The binder, an antibody Fv, covers a surface of helices, loops and strand residues on a DUF1877 domain-containing protein from Streptomycetaceae. Aromatic side chains lie among charged ones here, close to the target's N-terminus. All structures and effects on binding below are computed estimates, not measurements.

Target: MSLNVDTFIYEANGKWTLLEDPDDDYNKTRAGFESARQKLWGSAAVQALGAHFFPRLDGDNLQVEPGEIDDFLAECGAIRPHLDQLGEVSGYGTEYVTKCFNNIVAASVRAKAEGGGVIVW

Starting binder: VH: QVQLVQSGAEVKKPGASVKVSCKASGYTFTSHDMNWVRQATGQGLEWMGWIQPFLGRTGYAQKFQGRVTMTRNTSISTAYMELSSLRSEDTAVYYCARTDPDRKDPSFDYWGQGTTVTVSS VL: QSVLTQPPSVSAAPGQKVTISCSGSSSSTFSLGVSWYQQLPGTAPKLLIYDNDERLSGIPDRFSGSKSGTSATLGITGLQTGDEADYYCGTLLFTEYYYVVFGGGTKLTVL

The two are predicted to dock like this:
Amino acid sequence: MSLNVDTFIYEANGKWTLLEDPDDDYNKTRAGFESARQKLWGSAAVQALGAHFFPRLDGDNLQVEPGEIDDFLAECGAIRPHLDQLGEVSGYGTEYVTKCFNNIVAASVRAKAEGGGVIVW
Amino acid sequence: QVQLVQSGAEVKKPGASVKVSCKASGYTFTSHDMNWVRQATGQGLEWMGWIQPFLGRTGYAQKFQGRVTMTRNTSISTAYMELSSLRSEDTAVYYCARTDPDRKDPSFDYWGQGTTVTVSS
Amino acid sequence: QSVLTQPPSVSAAPGQKVTISCSGSSSSTFSLGVSWYQQLPGTAPKLLIYDNDERLSGIPDRFSGSKSGTSATLGITGLQTGDEADYYCGTLLFTEYYYVVFGGGTKLTVL
């Protein structure tokens, strides 16, 4: 299974649900091959950038709570200038890494607008 | 032992629909993306699309967009491909094939035995 | 015409070596890796090589893969009559969406 990124919102009963995407387009939700947990998001290169959200993917789901979205977007901002390097180090290439990263950023921007969170799984 | 067992051969008239099933065993069904590939007599392999069984998300080859629907039933570890508005050029063997989640490439490590679909008037 | 170009056929005698090429349009065509499949007559395809040069468990070491520039190559040494099959390369491409593409296939005849 490839990693997916989704926006979620808490309901009044305390459970969360995924926000629907009318297109249901896998290309908009793909966040990497499963090996990206170790080779990309949890890699030494990402950790060296000061990331603490993305490395959770090495061994677990990444669930970013609504109150954490601004901090997560700041972490995305720290990673963005290094996508070429991450493409090289991971072996996936810049285009693939950038697409997966942009899907994660898009879901996080949606989460901020909706007052929700993000899950990568 | 990983196994993908497909439904039996189908004979259809132009304009009808066909739904082919692929029952998986020997692994966790939701952990691997499922692909559908067809092969007309004497022709090469043609990728039709994929489904992520955990969330049911799909991505279709542009050629089949609007005519193909891929679904699954996780309780019985079964994937489905439905092709509508059939034409004689849809006569082919249809394969399901799974992706290995631990590699960076989308190689298909196990394939179903194939389902022959014949479209004739 | 497939995005991945393979020769339509190759042939060689038992015991010999053949190579089967798979040519893409640019140096980025195989950035996500190339895989190779064997299809024996009347059967489903079988994965031989993934990630350019990694042999699937149980595949004999006389099958090998490589990638250089815009081209990928499947090598088969010590040819046996049982190797007579169609061979396909495959990869993941991205334009505005991800899609899997196969080469047109190469028929190997062992004479």

Binder residues carry H: for the heavy chain or L: for the light, and target residues have no prefix. Numbering is sequential along each chain. Each step edits the parent sequence, meaning the best design so far.

## Step 1: Both third loops

Should the binder carry H:Lys104 to Phe and L:Tyr98 to Ser, its predicted affinity falls sharply. In the parent, H:Lys104 of CDR-H3 lies against Phe33 and Tyr92 and hydrogen-bonds to the Gly91 backbone, while L:Tyr98 of CDR-L3 rests on Arg30, Tyr96 and Lys99. The variant cannot be placed reliably, but phenylalanine cannot donate that bond, and serine probably leaves a gap. Neither edit is kept.

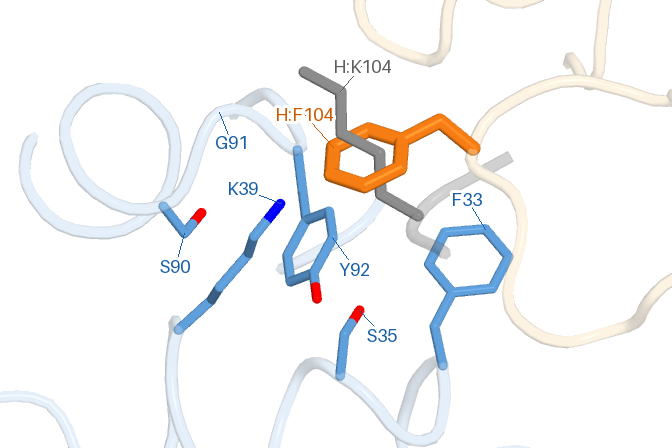
H:Lys104 to Phe, with the old side chain gray, the new one orange, and target residues including Phe33, Gly91 and Tyr92 blue. Each close-up shows one of several predicted models, with close polar atoms joined by dashes; the description keeps to bonds found in a majority of the models.

## Step 2: Two phenylalanines

Engagement of the target by the variant with H:Ser31 to Phe and H:Lys104 to Phe is predicted to wane. H:Ser31, in CDR-H1, originally makes a backbone hydrogen bond with Met1, and the new pose is again too uncertain to read. Suspicion falls on H:Phe104, common to both setbacks, though it is never tested alone. The parent stays.

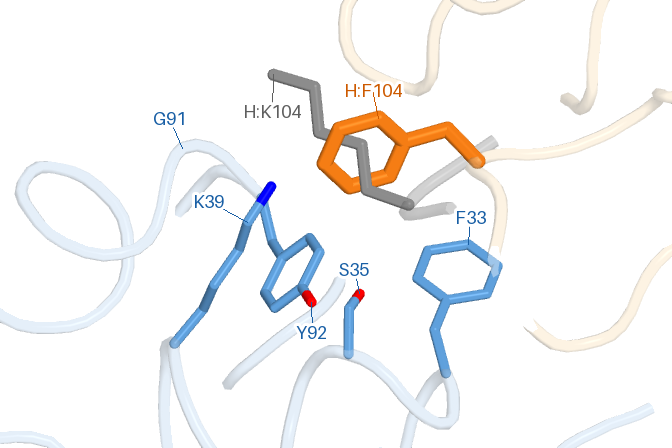
H:Lys104 to Phe beside Phe33, Lys39 and Tyr92.

## Step 3: Histidine in CDR-H3

The H:Lys104 to His variant seems, as modelled, to bind more strongly than the parent sequence. Histidine stays against Tyr92 but gives up Phe33 and the Gly91 bond. In CDR-H2, H:Arg57 trades its salt bridge with Asp24 for packing, and H:Thr58 gains a backbone bond to that residue. A compact, polar ring may suit the space beside Tyr92 better than a flexible cation. The edit is carried forward.

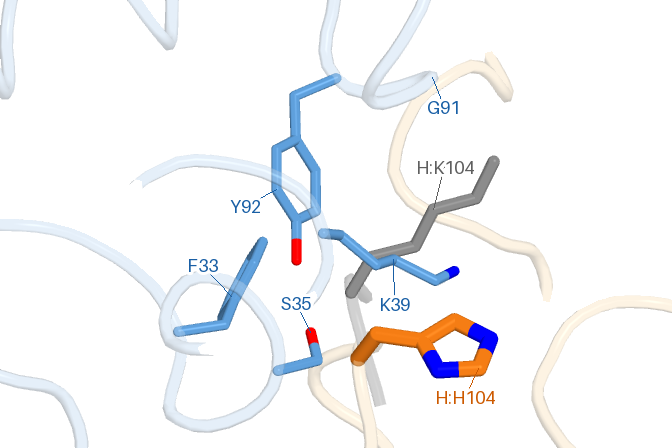
H:Lys104 to His near Phe33, Gly91 and Tyr92.

## Step 4: Near the target's N-terminus

With H:His32 to Tyr and H:Pro101 to Asp, computed affinity rises. H:His32 only grazes Met1, and the tyrosine has no lasting contact. H:Pro101 leans on Met1, whereas the aspartate just brushes Met1 and Glu34. H:Ser31 and H:Phe54 also lose contacts with Met1, so the interface does not explain the gain. Both edits join the parent.

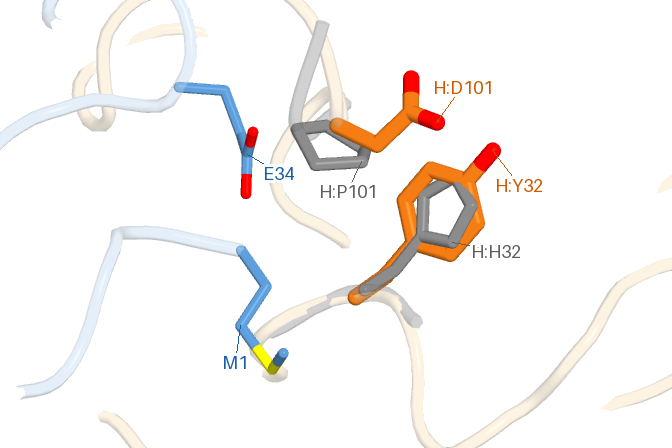
H:Pro101 to Asp and H:His32 to Tyr, with Met1 and Glu34.

## Step 5: Removing a charge

Engagement by the H:Asp105 to Thr variant is expected to persist about unchanged. This CDR-H3 residue loses a salt bridge with Arg30, keeps Phe33 and adds packing against Tyr92. New hydrogen bonds to Met1 elsewhere may help offset the lost charge pair. The aspartate is retained.

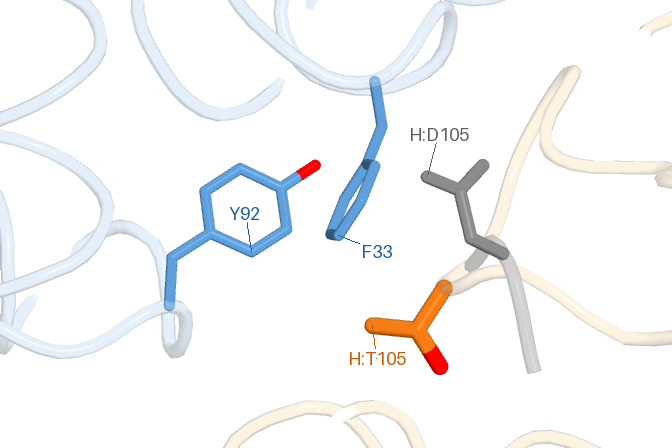
H:Asp105 to Thr by Phe33 and Tyr92, with the old binder laid onto the new pose.

## Step 6: Leucine in CDR-L3

The L:Phe94 to Leu variant is predicted to bind about as strongly as the parent sequence. Leucine preserves the contact with Lys99 and also reaches Glu95, suggesting that an aromatic ring is dispensable here. The parent is unchanged.

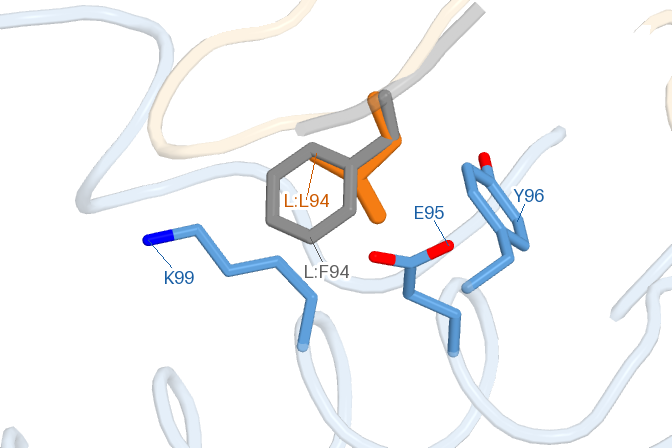
L:Phe94 to Leu beside Glu95, Tyr96 and Lys99.

## Step 7: Revisiting CDR-H3

Should the binder carry H:Asp101 to Pro and H:His104 to Lys, its modelled affinity drops. Both restore starting residues. Proline finds no stable partner, and lysine only skims Phe33 and Ser35, where this parent's histidine sits against Phe33 and Tyr92. H:Tyr32 alone therefore seems unable to sustain the earlier gains. The reversions are discarded.

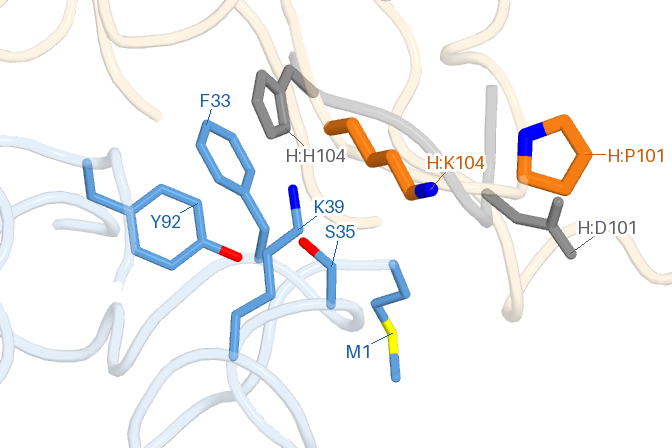
H:His104 to Lys and H:Asp101 to Pro, with Met1, Phe33, Ser35 and Tyr92.

## Step 8: Valine and glutamine

Engagement by the variant with H:Gly59 to Val and L:Tyr98 to Gln weakens in the prediction. Valine, in CDR-H2, gains packing against Tyr26, but H:Asp33 loses its own. Glutamine hydrogen-bonds to Arg30 yet abandons Asn27, Tyr96 and Lys99. One polar link is plausibly a poor exchange for a broad ring, although valine may share the blame. Both are dropped.

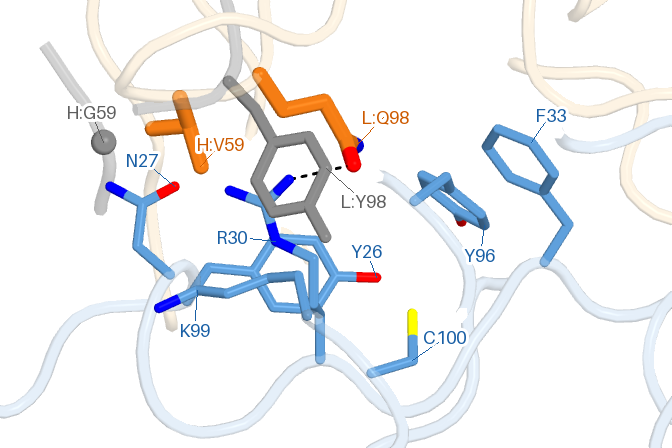
L:Tyr98 to Gln and H:Gly59 to Val among Tyr26, Asn27, Arg30, Tyr96 and Lys99.

## Step 9: A pair in CDR-L3

The variant with L:Phe94 to Ser and L:Tyr98 to Phe is computed to bind more tightly than the parent sequence. Serine leaves Lys99 for Tyr96, hydrogen-bonding to its backbone. L:Phe98 keeps the tyrosine's contacts and adds Cys100, while L:Ser31 gains a bond to the Tyr92 backbone. Shedding bulk and the ring's hydroxyl may let the loop settle against the helix. Both edits are adopted.

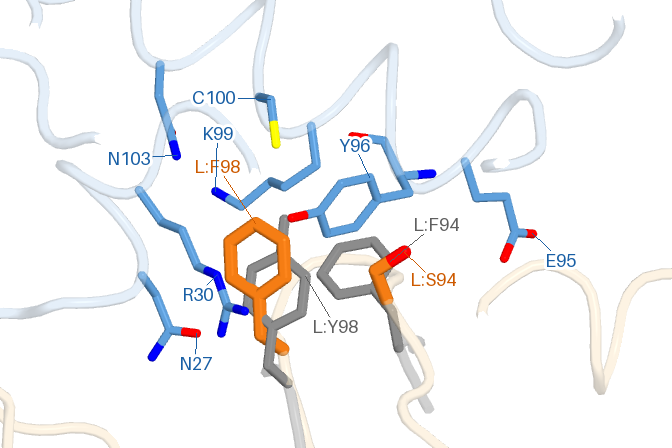
L:Tyr98 to Phe and L:Phe94 to Ser, with Arg30, Tyr96, Lys99 and Cys100.

## Step 10: Exchanging leucine and phenylalanine

Given H:Phe108 to Leu and L:Leu92 to Phe, predicted affinity increases. Heavy position 108 has no steady contact before or after, and light position 92 meets Phe33 either way, now ring against ring. Elsewhere H:Trp50 reaches Phe33, H:Leu55 reaches Leu18 and H:Asp101 bonds to Ser2, although L:Ser94 loses its bond and H:Gln52 leaves Met1. The pair may repack the junction between the chains, enclosing Phe33 more fully. Both pass into the parent.

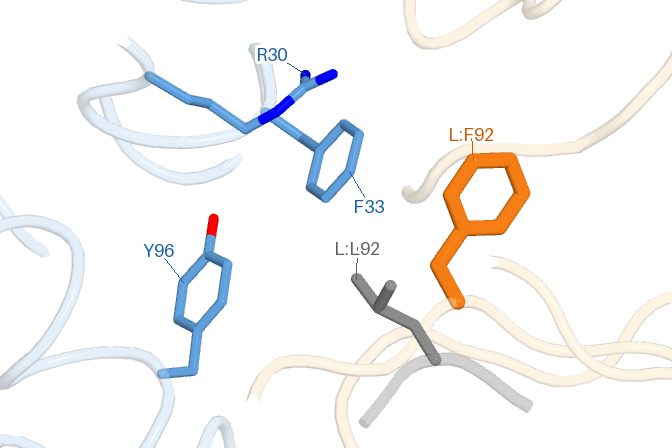
L:Leu92 to Phe near Arg30, Phe33 and Tyr96.

## Step 11: Polar to hydrophobic

Engagement by the variant with H:Gln52 to Phe and L:Ser31 to Leu is modelled as roughly steady. H:Phe52 keeps Tyr26 and adds Asn4. Leucine, in CDR-L1, still touches Tyr92 but cannot make serine's hydrogen bond, and H:Asp105 loses a salt bridge with Lys39. Added packing may balance the polar losses. Neither edit is retained.

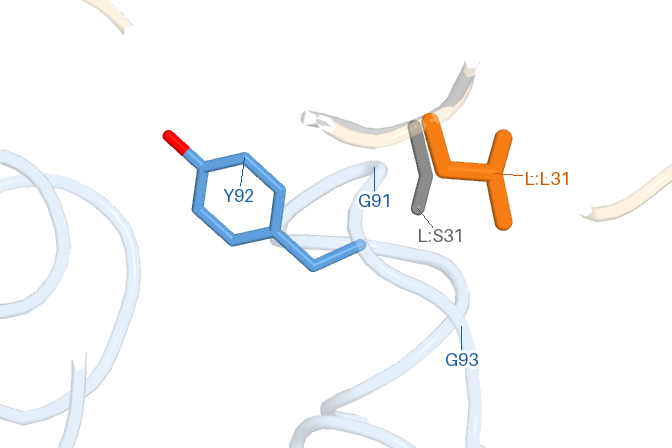
L:Ser31 to Leu beside Gly91, Tyr92 and Gly93.

## Step 12: Tyrosine and valine

The variant with H:Ser31 to Tyr and H:Pro106 to Val is expected to bind less strongly than the parent sequence. Tyrosine forfeits the backbone bond with Met1, and valine lacks proline's contact with Phe33, which H:Trp50 also loses. Proline's rigidity may help hold CDR-H3 in shape. The parent stands.

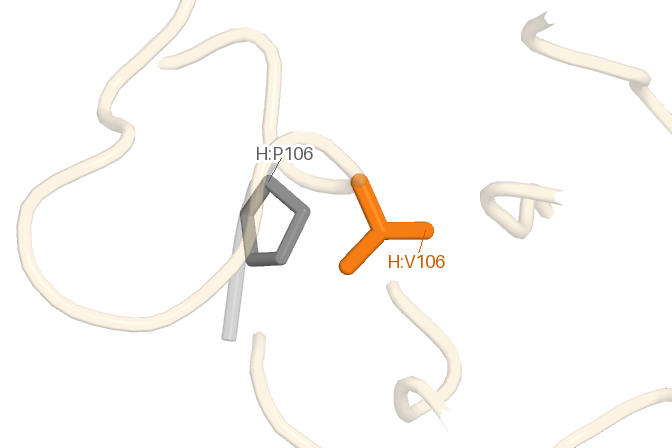
H:Pro106 to Val, with the old binder laid onto the new pose and no target residue close enough to draw.

## Step 13: Serine and lysine

Should the binder carry H:Gln52 to Ser and H:Asp101 to Lys, its computed affinity falls steeply. Serine still meets Tyr26. Lysine, however, loses the aspartate's hydrogen bonds to Ser2 and the Glu34 backbone, and H:Asp105 parts from Ser35 and Lys39. The long, positive side chain probably unsettles this polar network, though the edits are not tested separately. Both are set aside.

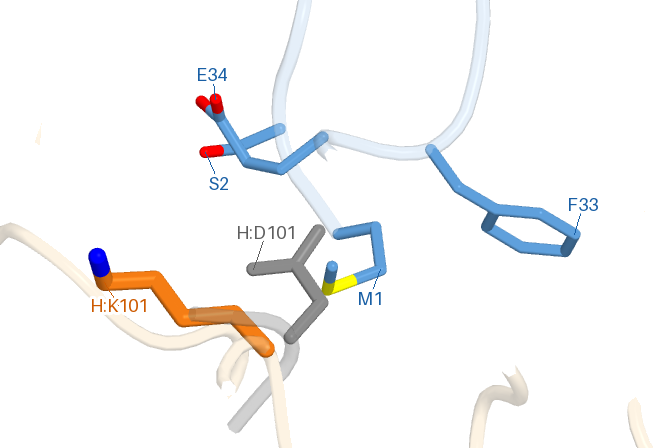
H:Asp101 to Lys with Met1, Ser2, Phe33 and Glu34.

## Step 14: Lysine and tryptophan

Engagement by the variant with H:Asp105 to Lys and L:Phe98 to Trp is predicted to decline. Lysine reaches the Gly91 backbone and lies against Tyr92, but sacrifices hydrogen bonds to Ser35 and Tyr92 and the salt bridge with Lys39, which may now repel it. Tryptophan keeps all of phenylalanine's partners, making the charge reversal the likelier cause. Neither edit is kept.

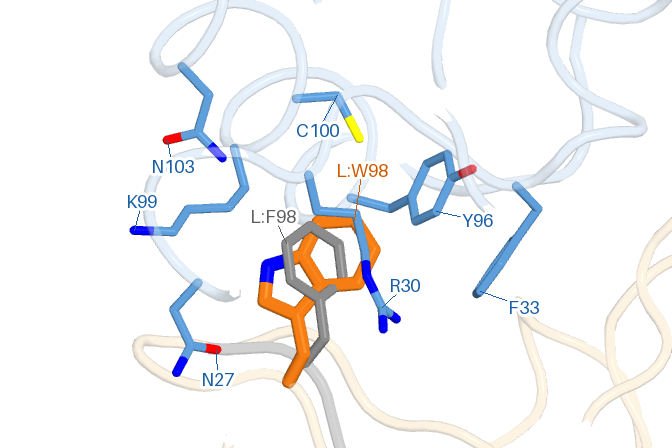
L:Phe98 to Trp among Asn27, Arg30, Tyr96, Lys99 and Cys100.

## What the target wants

The best design comes from step 10 and is predicted to bind far better than the start, with a confidently modelled interface. It carries H:Tyr32, H:Asp101, H:His104, H:Leu108, L:Phe92, L:Ser94 and L:Phe98.

Final binder: VH: QVQLVQSGAEVKKPGASVKVSCKASGYTFTSYDMNWVRQATGQGLEWMGWIQPFLGRTGYAQKFQGRVTMTRNTSISTAYMELSSLRSEDTAVYYCARTDDDRHDPSLDYWGQGTTVTVSS VL: QSVLTQPPSVSAAPGQKVTISCSGSSSSTFSLGVSWYQQLPGTAPKLLIYDNDERLSGIPDRFSGSKSGTSATLGITGLQTGDEADYYCGTFLSTEYFYVVFGGGTKLTVL

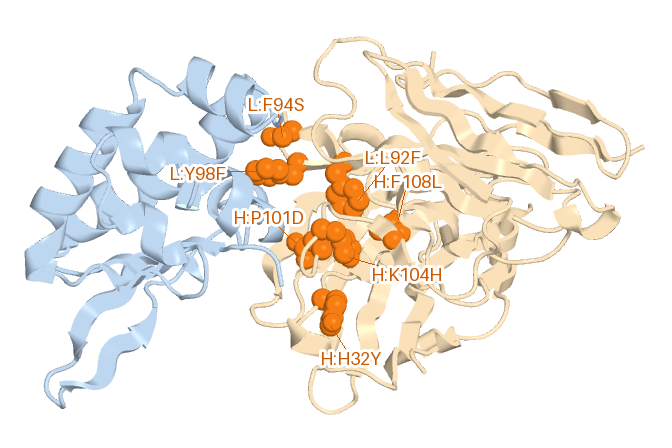
The final complex, with the target pale blue, the binder pale orange and side chains that differ from the start as orange spheres.

The predictions favor ring-rich packing around the target's aromatic residues. H:Trp50, H:Pro106, L:Leu32 and L:Phe92 surround Phe33, while L:Phe98 spans Asn27, Arg30, Tyr96, Lys99 and Cys100. Light position 94 can be small, and histidine is preferred to lysine at heavy position 104.

They also favor matched polar partners: H:Asp33 with Tyr26 and Arg30, H:Arg57 with Asn4 and Asp6, H:Asp101 with Ser2 and the Glu34 backbone, and H:Asp105 with Ser35 and Lys39, although threonine is tolerated there in an earlier parent. Judging from paired edits, the changes to avoid are lysine at heavy positions 101 or 105, phenylalanine at heavy 104, bulky rings at heavy 31, loss of H:Pro106, and a polar side chain without a ring at light 98.